The target is a DUF2513 domain-containing protein.

Target sequence: MITIGESFELFLETLKHSNPNVLTLSDELIEYYLLEGFAIEAPAYLSKFTLDRLSNEGIIDKEILGESKRLQSVYFLIDQMKVWDSPSIKKSSEWKEVFSLSDKICELVHKKWTDEEIEYLKTL

Starting nanobody, numbered sequentially rather than by an antibody scheme: QVQLQESGGGLVQPGGSLRLSCAASGSISSIYTTGWYRQPPGKQREWVATISRKGKIAYADSVKGRFAISRDNAKNTVYLQMNDLKPEDTAVYYCNALGRRGKSWGQGTQVTVSS

A model of the two together, with the target as the first chain:
């Protein structure tokens, strides 16, 4: 079982790979971050188990928890759709919601924790 | 298109092992990740494990330490080694392959863990 700090780190990495800044990259890197990153990470590191664990330890609050649950729900919707090519990733409303939620969750995390506190939490 | 064929399911006693195979054919160069999902009786399909073509691996918490996903590129086959099987692992196991055109799914293979 990974540590609580490792869970938090992997949670943050999932958000990094679904950040709207990913859309500024080449099509190859967009596909790498989403099809090889986010697609693997979202079911693992936004799972009910992970989110409940982070919430129970006070690392994420109710707002972060709620937005993260919504992000996972949108992932599973996309998981069943034919929107995994670069043009679809750039245009679909579902992907726009993923990027918006990821950006919002990151904002909320940094509102709750300083960068130094985040690095400390990853060590737990 | 990518076609997937699962095999290796069966009936096994608790504590036993099975190895599932997911053989890919067709447009295999288009595959970015291969995953295993399972559907327990009367429940929704749930994610089990995923491997990327560059070797990134992730597991569901319920199977970590007991299941191992691996790939043989020469055979275009992804394996799920399932050890220390429990009755709650009883499910139809599906593999899928994710590419730019979305996911392709196999037909499923039944795993039953019962004494």
């Amino acid at each position: 079982m990974i540590t609580i700090g490792e869970s938090f780190e992997l949670f943050l990495e999932t958000l990094k790979h679904s950040n709207p800044n990913v859309l500024t990259l080449s099509d190859e890197l967009i596909e790498y971050y989403l099809l090889e990153g986010f697609a693997i990470e979202a079911p693992a590191y936004l799972s009910k188990f992970t989110l409940d664990r982070l919430s129970n330890e006070g690392i994420i609050d109710k707002e972060i928890l709620g937005e993260s649950k919504r992000l996972q729900s949108v992932y599973f919707l996309i998981d069943q759709m034919k929107v995994w090519d670069s043009p679809s990733i750039k245009k679909s409303s579902e992907w726009k919601e993923v990027f918006s939620l990821s950006d919002k969750i990151c904002e909320l995390v940094h509102k709750k924790w300083t960068d130094e506190e985040i690095e400390y939490l990853k060590t737990l | 298109q990518v076609q997937l064929q699962e095999s290796g399911g069966g009936l096994v006693q608790p504590g036993g092992s099975l190895r599932l195979s997911c053989a890919a054919s067709g447009s295999i160069s288009s595959i970015y990740t291969t995953g295993w999902y399972r559907q327990p009786p009367g429940k929704q399909r749930e994610w089990v494990a995923t491997i990327s073509r560059k070797g990134k691996i992730a597991y569901a918490d319920s199977v970590k330490g007991r299941f191992a996903i691996s790939r043989d590129n020469a055979k275009n086959t992804v394996y799920l080694q399932m050890n220390d099987l429990k009755p709650e692992d009883t499910a139809v196991y599906y593999c899928n392959a994710l590419g730019r055109r979305g996911k392709s799914w196999g037909q499923g293979t039944q795993v039953t863990v019962s004494s």

All structures and binding effects here are computed predictions, not experimental measurements.

Are T to V at position 33 and R to K at position 100, made together in the binder, neutral as far as binding goes?

Prediction: No, they are strongly detrimental, so the starting design remains the baseline, the best design so far. V33 in CDR1 rests against target I40 as threonine does, and K100 in CDR3 keeps the salt bridge to target E31. Elsewhere, binder S52 gains a hydrogen bond to target E36, but binder Y37, T50 and L98 lose contacts with target D79, I40 and L35, respectively. Those losses may explain the drop, though neither change can be blamed alone.

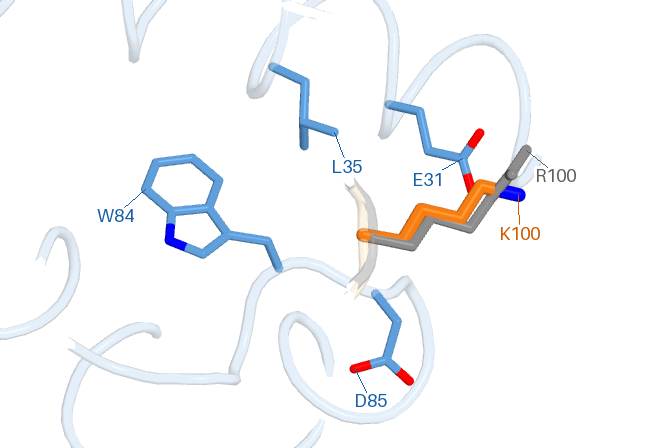
R to K at position 100, with the old side chain in gray, the new one in orange, and target E31, L35, W84 and D85 in blue. These views use one predicted model apiece and draw its polar contacts as dashes; a bond that most other predictions lack is treated as absent in the text.

Is K to R at position 54 harmful or helpful to the complex?

Prediction: Helpful. Both side chains lie against target Y32, but arginine at this CDR2 position adds a salt bridge to target E36. Its broad guanidinium group probably reaches the acid while staying against the aromatic ring. This design becomes the baseline.

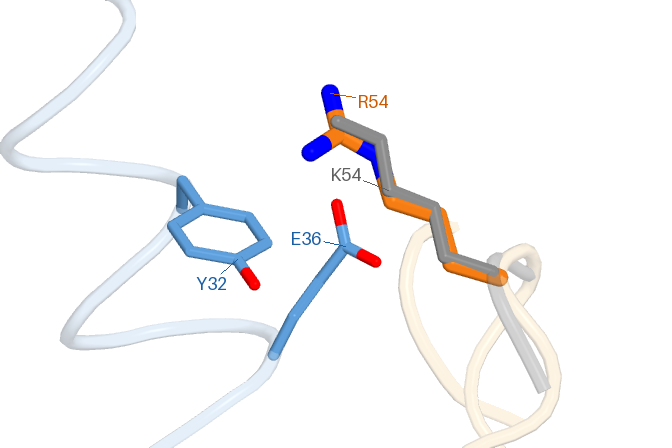
K to R at position 54, beside target Y32 and E36.

How would R to K at position 53 change the interaction with the target?

Prediction: It likely wouldn't change it. This CDR2 residue still touches target E36 but gives up its salt bridge. That bridge seems dispensable, perhaps because binder R54 already pairs with the same acid. The baseline keeps R53.

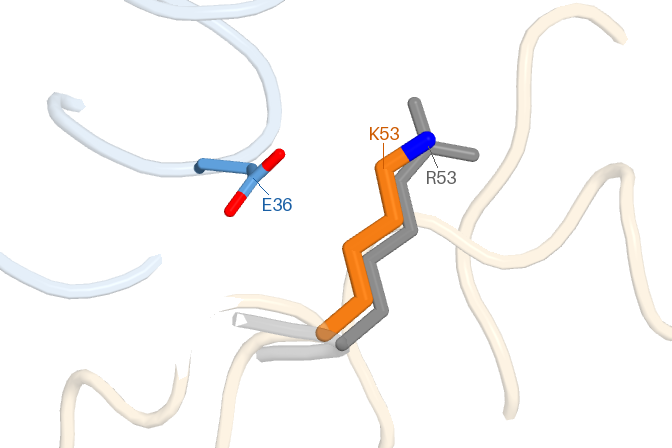
R to K at position 53, with target E36.

Would the binder bind better or worse after Y to R at position 32, S to A at position 52 and R to S at position 101?

Prediction: Better, and all three changes carry forward. In CDR1, the binder's Y32 offers a hydrogen bond to target E31, whereas R32 forms salt bridges with target E28, E31 and E36 and still leans on L35. Binder A52 in CDR2 settles against target E36, while position 101 in CDR3 only grazes target K82 either way. Binder R54 gains a bridge to target E28 and a backbone hydrogen bond to E36, as binder R53 loses its bridge. Positive charge in this acidic cluster is a plausible source of the gain, but the design does not isolate it.

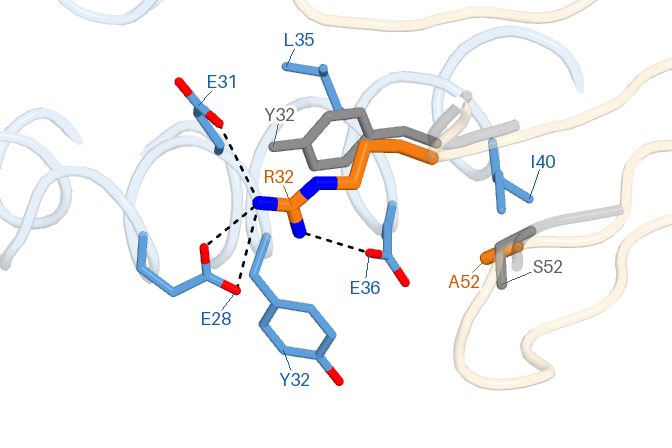
Y to R at position 32 and S to A at position 52, among target E28, E31, Y32, L35, E36 and I40.

Does binding survive R to Y at position 54 and G to M at position 102 intact?

Prediction: No, it weakens greatly, and the baseline stands. Binder Y54 keeps the contact with target Y32 and the backbone hydrogen bond to E36, but an uncharged ring cannot form the salt bridge to E28. M102 in CDR3 finds no lasting partner. The missing charge is a likely cause, although replacing a flexible glycine could also strain the loop.

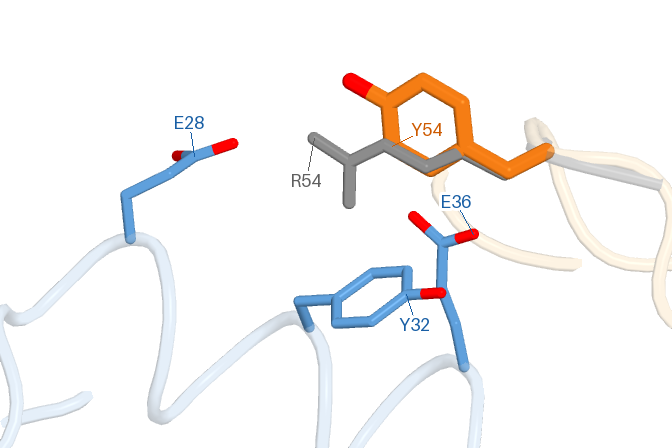
R to Y at position 54, near target E28, Y32 and E36.

Would one expect a design with R to Y at position 54, K to A at position 56 and R to I at position 100 to bind less well than the baseline?

Prediction: Yes, much weaker binding is expected. These positions lose their salt bridges to target E28, E41 and E31, respectively, and binder I100 also lacks the backbone hydrogen bond with target D85. Neutral side chains appear to be poor substitutes against so acidic a surface. None of the changes is kept.

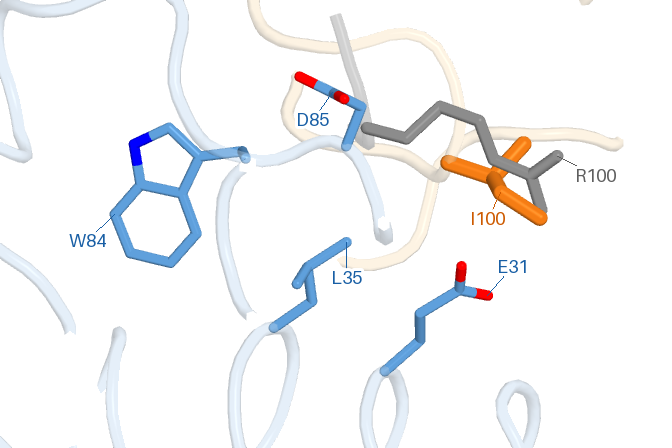
R to I at position 100, with target E31, L35, W84 and D85.

Are R to K at position 53 and G to T at position 99 neutral for binding?

Prediction: No, they are beneficial, and both enter the baseline. The contacts do not explain why: before and after, binder position 53 only brushes target E36, and position 99 hardly meets target L35 and W84. Since K53 alone is about neutral in an earlier design, T99 may be responsible, possibly by making CDR3 less floppy.

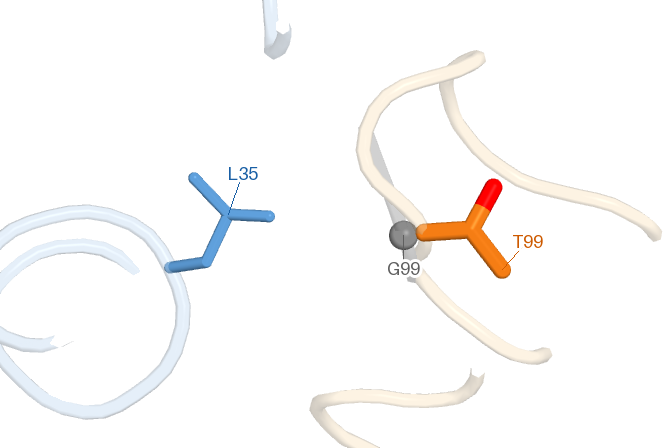
G to T at position 99, near target L35.

Is combining K to R at position 53, K to N at position 56 and A to W at position 58 harmful or helpful to the complex?

Prediction: Very harmful, so the baseline holds. The binder cannot be placed reliably on the target, leaving no new contacts to interpret. Among these CDR2 changes, N56 removes the charge that pairs with target E41, and W58 may be too bulky for the space beside target I40, A44 and Y45.

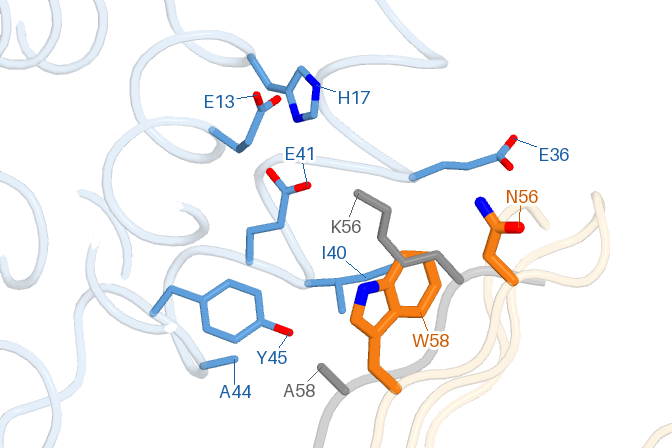
A to W at position 58 and K to N at position 56, with target residues including I40, E41, A44 and Y45.

How would T to N at position 33 affect the interaction?

Prediction: It would probably stay much the same. Asparagine preserves the contact with target I40 and adds a hydrogen bond to the backbone of target L35. The new bond may only repay the cost of pulling a polar amide out of water. T33 stays in the baseline.

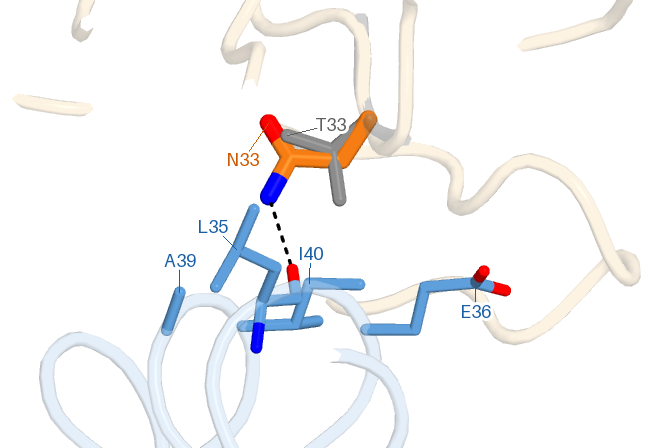
T to N at position 33, beside target L35, E36, A39 and I40.

Would binding be better or worse after T to R at position 33, A to V at position 58 and G to N at position 102?

Prediction: Far worse, and the changes are dropped. Binder R33 gains a salt bridge to target D79, V58 presses on target I40 and Y45, and N102 stays peripheral. However, the binder shifts on the target, and its R32, A52 and R54 each lose an interaction with target E36. The new contacts seem to come at the expense of a better overall fit.

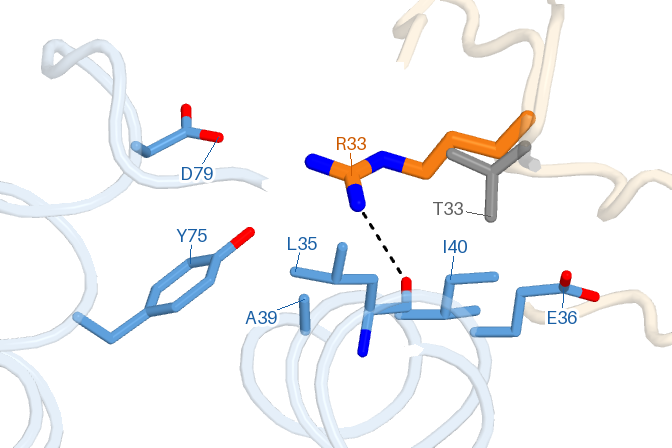
T to R at position 33, with target L35, E36, A39, I40, Y75 and D79.

Does binding come through L to I at position 98, T to N at position 99 and K to Y at position 103 intact?

Prediction: No, it weakens sharply, and the baseline is unchanged. The modelled arrangement is too uncertain to read. In the baseline, L98 nestles against target L35 and W84, while K103 pairs with target D79. Tyrosine removes that charge and isoleucine branches closer to the backbone, so CDR3 may lose both ionic and hydrophobic support.

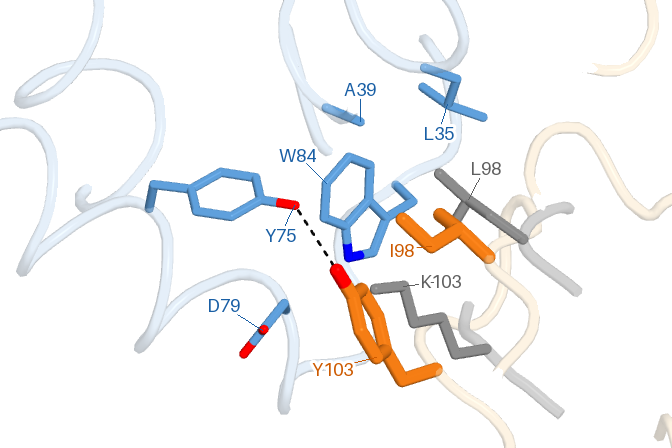
K to Y at position 103 and L to I at position 98, among target L35, A39, Y75, D79 and W84.

Would one anticipate weaker binding after K to R at position 53, A to L at position 58 and R to G at position 100?

Prediction: Yes, far weaker, so this design is set aside. Binder R53 remains marginal, and L58 gains contact with target I40, E41 and Y45. G100 makes backbone hydrogen bonds with target W84 and D85, but has no side chain to pair with E31 or lie against D85. This suggests that backbone pairing cannot replace the arginine, although the larger residue at 58 could share the blame.

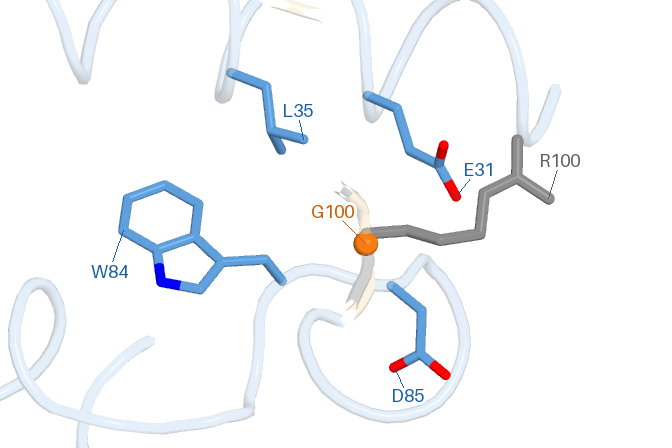
R to G at position 100, near target E31, L35, W84 and D85.

Taken together, are R to L at position 32, R to F at position 54 and K to H at position 103 neutral for binding?

Prediction: No, they are severely detrimental, and none carries forward. No dependable picture of the complex emerges. The replaced residues supply salt bridges to target E28, E31, E36 and D79, which two hydrophobic side chains and a mostly uncharged histidine are unlikely to make up for.

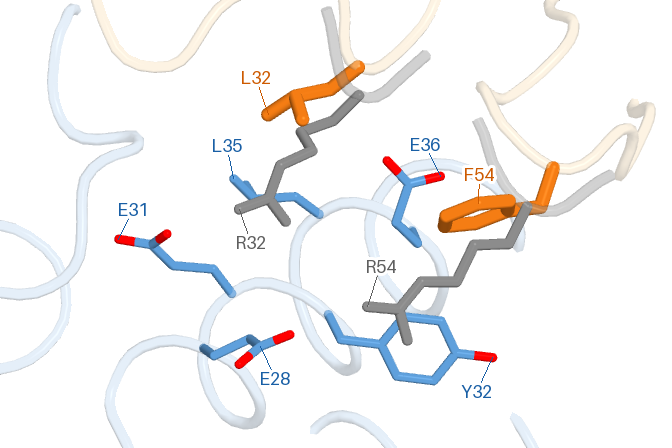
R to L at position 32 and R to F at position 54, with target E28, E31, Y32, L35 and E36.

Does K to R at position 103 harm or help the complex?

Prediction: Neither; it is roughly neutral. Arginine retains the salt bridge with target D79 and adds a hydrogen bond to target Y75. Either positive side chain appears adequate here, with little to gain from the extra bond. The baseline keeps K103.

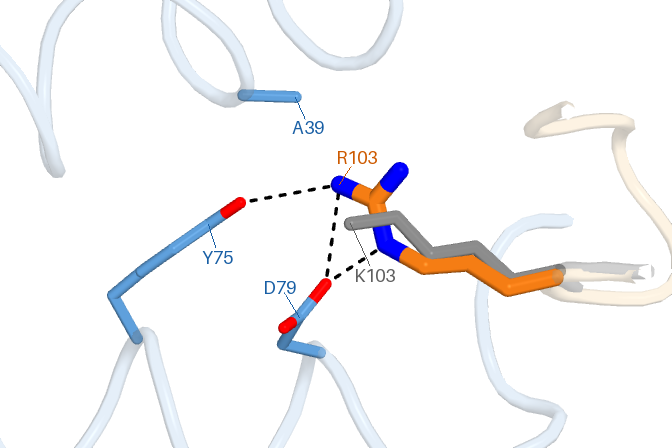
K to R at position 103, beside target A39, Y75 and D79.

How would R to S at position 32, T to I at position 33 and L to P at position 98 change the interaction?

Prediction: They would weaken it substantially, leaving the baseline in place. The binder's position on the target is uncertain, so any explanation is tentative. Serine lacks the reach and charge to bridge target E31 and E36, and proline may distort CDR3 where leucine meets target L35 and W84. The part played by I33 cannot be separated out.

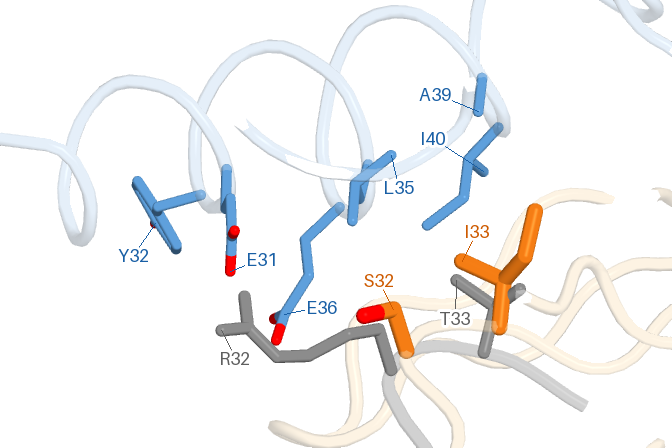
R to S at position 32 and T to I at position 33, among target E31, Y32, L35, E36, A39 and I40.

Would the binder bind better or worse after K to Q at position 56?

Prediction: Worse, so K56 stays. Glutamine still touches target I40 but loses both the contact and the salt bridge with E41. Binder R100 fits more closely against target E31, apparently without compensating. Because glutamine is fairly long and polar but uncharged, this single change points to the value of the positive charge.

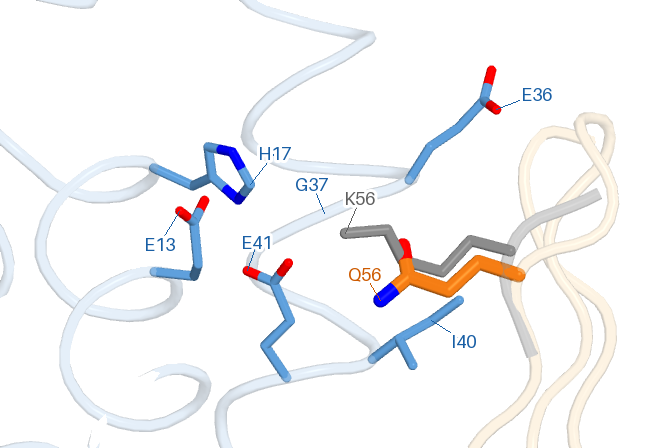
K to Q at position 56, with target residues including E13, H17, I40 and E41.

Does binding survive K to L at position 56 and Y to D at position 59 intact?

Prediction: No, it weakens, and neither change is adopted. Like glutamine, leucine keeps target I40 and loses E41. Binder D59 in CDR2 gives up a faint contact with target A44, and binder R54 loses its bridge to target E28. The result again fits a need for charge at 56, though D59 may contribute.

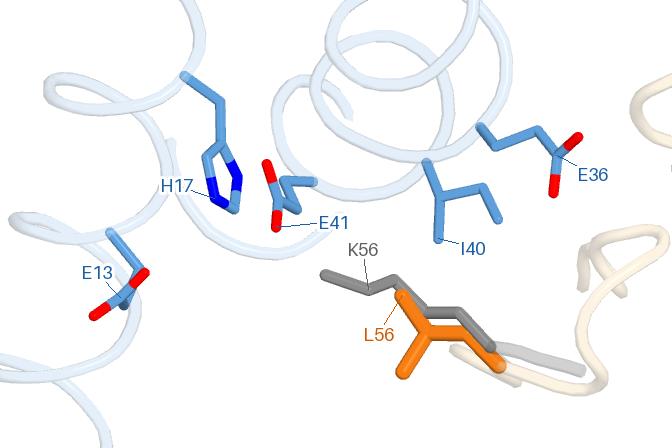
K to L at position 56, near target E13, H17, E36, I40 and E41.

The best design overall is: QVQLQESGGGLVQPGGSLRLSCAASGSISSIRTTGWYRQPPGKQREWVATIAKRGKIAYADSVKGRFAISRDNAKNTVYLQMNDLKPEDTAVYYCNALTRSGKSWGQGTQVTVSS

It carries Y to R at position 32, S to A at position 52, R to K at position 53, K to R at position 54, G to T at position 99 and R to S at position 101. It is predicted to bind far better than the starting nanobody, and its interface is modelled with confidence.

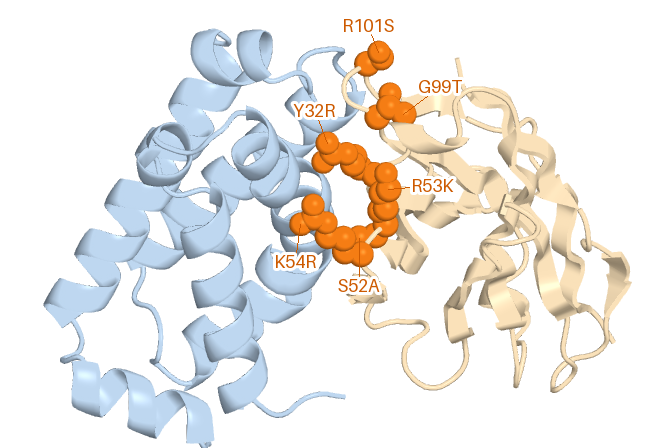
The whole final complex, with the target in pale blue, the binder in pale orange and the side chains that differ from the start as orange spheres.

Against this target, the predictions favor well-placed positive side chains around a hydrophobic patch. Binder R32 pairs with target E31 and E36, R54 with E28, K56 with E41, R100 with E31, and K103 with D79. Single changes give the clearest guidance: arginine over lysine at 54, lysine over glutamine at 56, and either lysine or arginine at 103. Support for arginine at 32 and 100, alanine at 52 and threonine at 99 comes from combined changes.

In the favored design, binder L98 covers target L35 and W84, and the compact T33 and T50 meet target I40, with asparagine also tolerated at 33. Binder framework residue W47 rests on target P43 and A44, and D61 on target F49, though neither is varied here.

The predictions argue against replacing the bridging residues with neutral ones and, less directly, against enlarging positions 58 and 102 or disturbing L98. They favor preserving the existing network around target E36 over adding a contact that comes with a shift of the binder.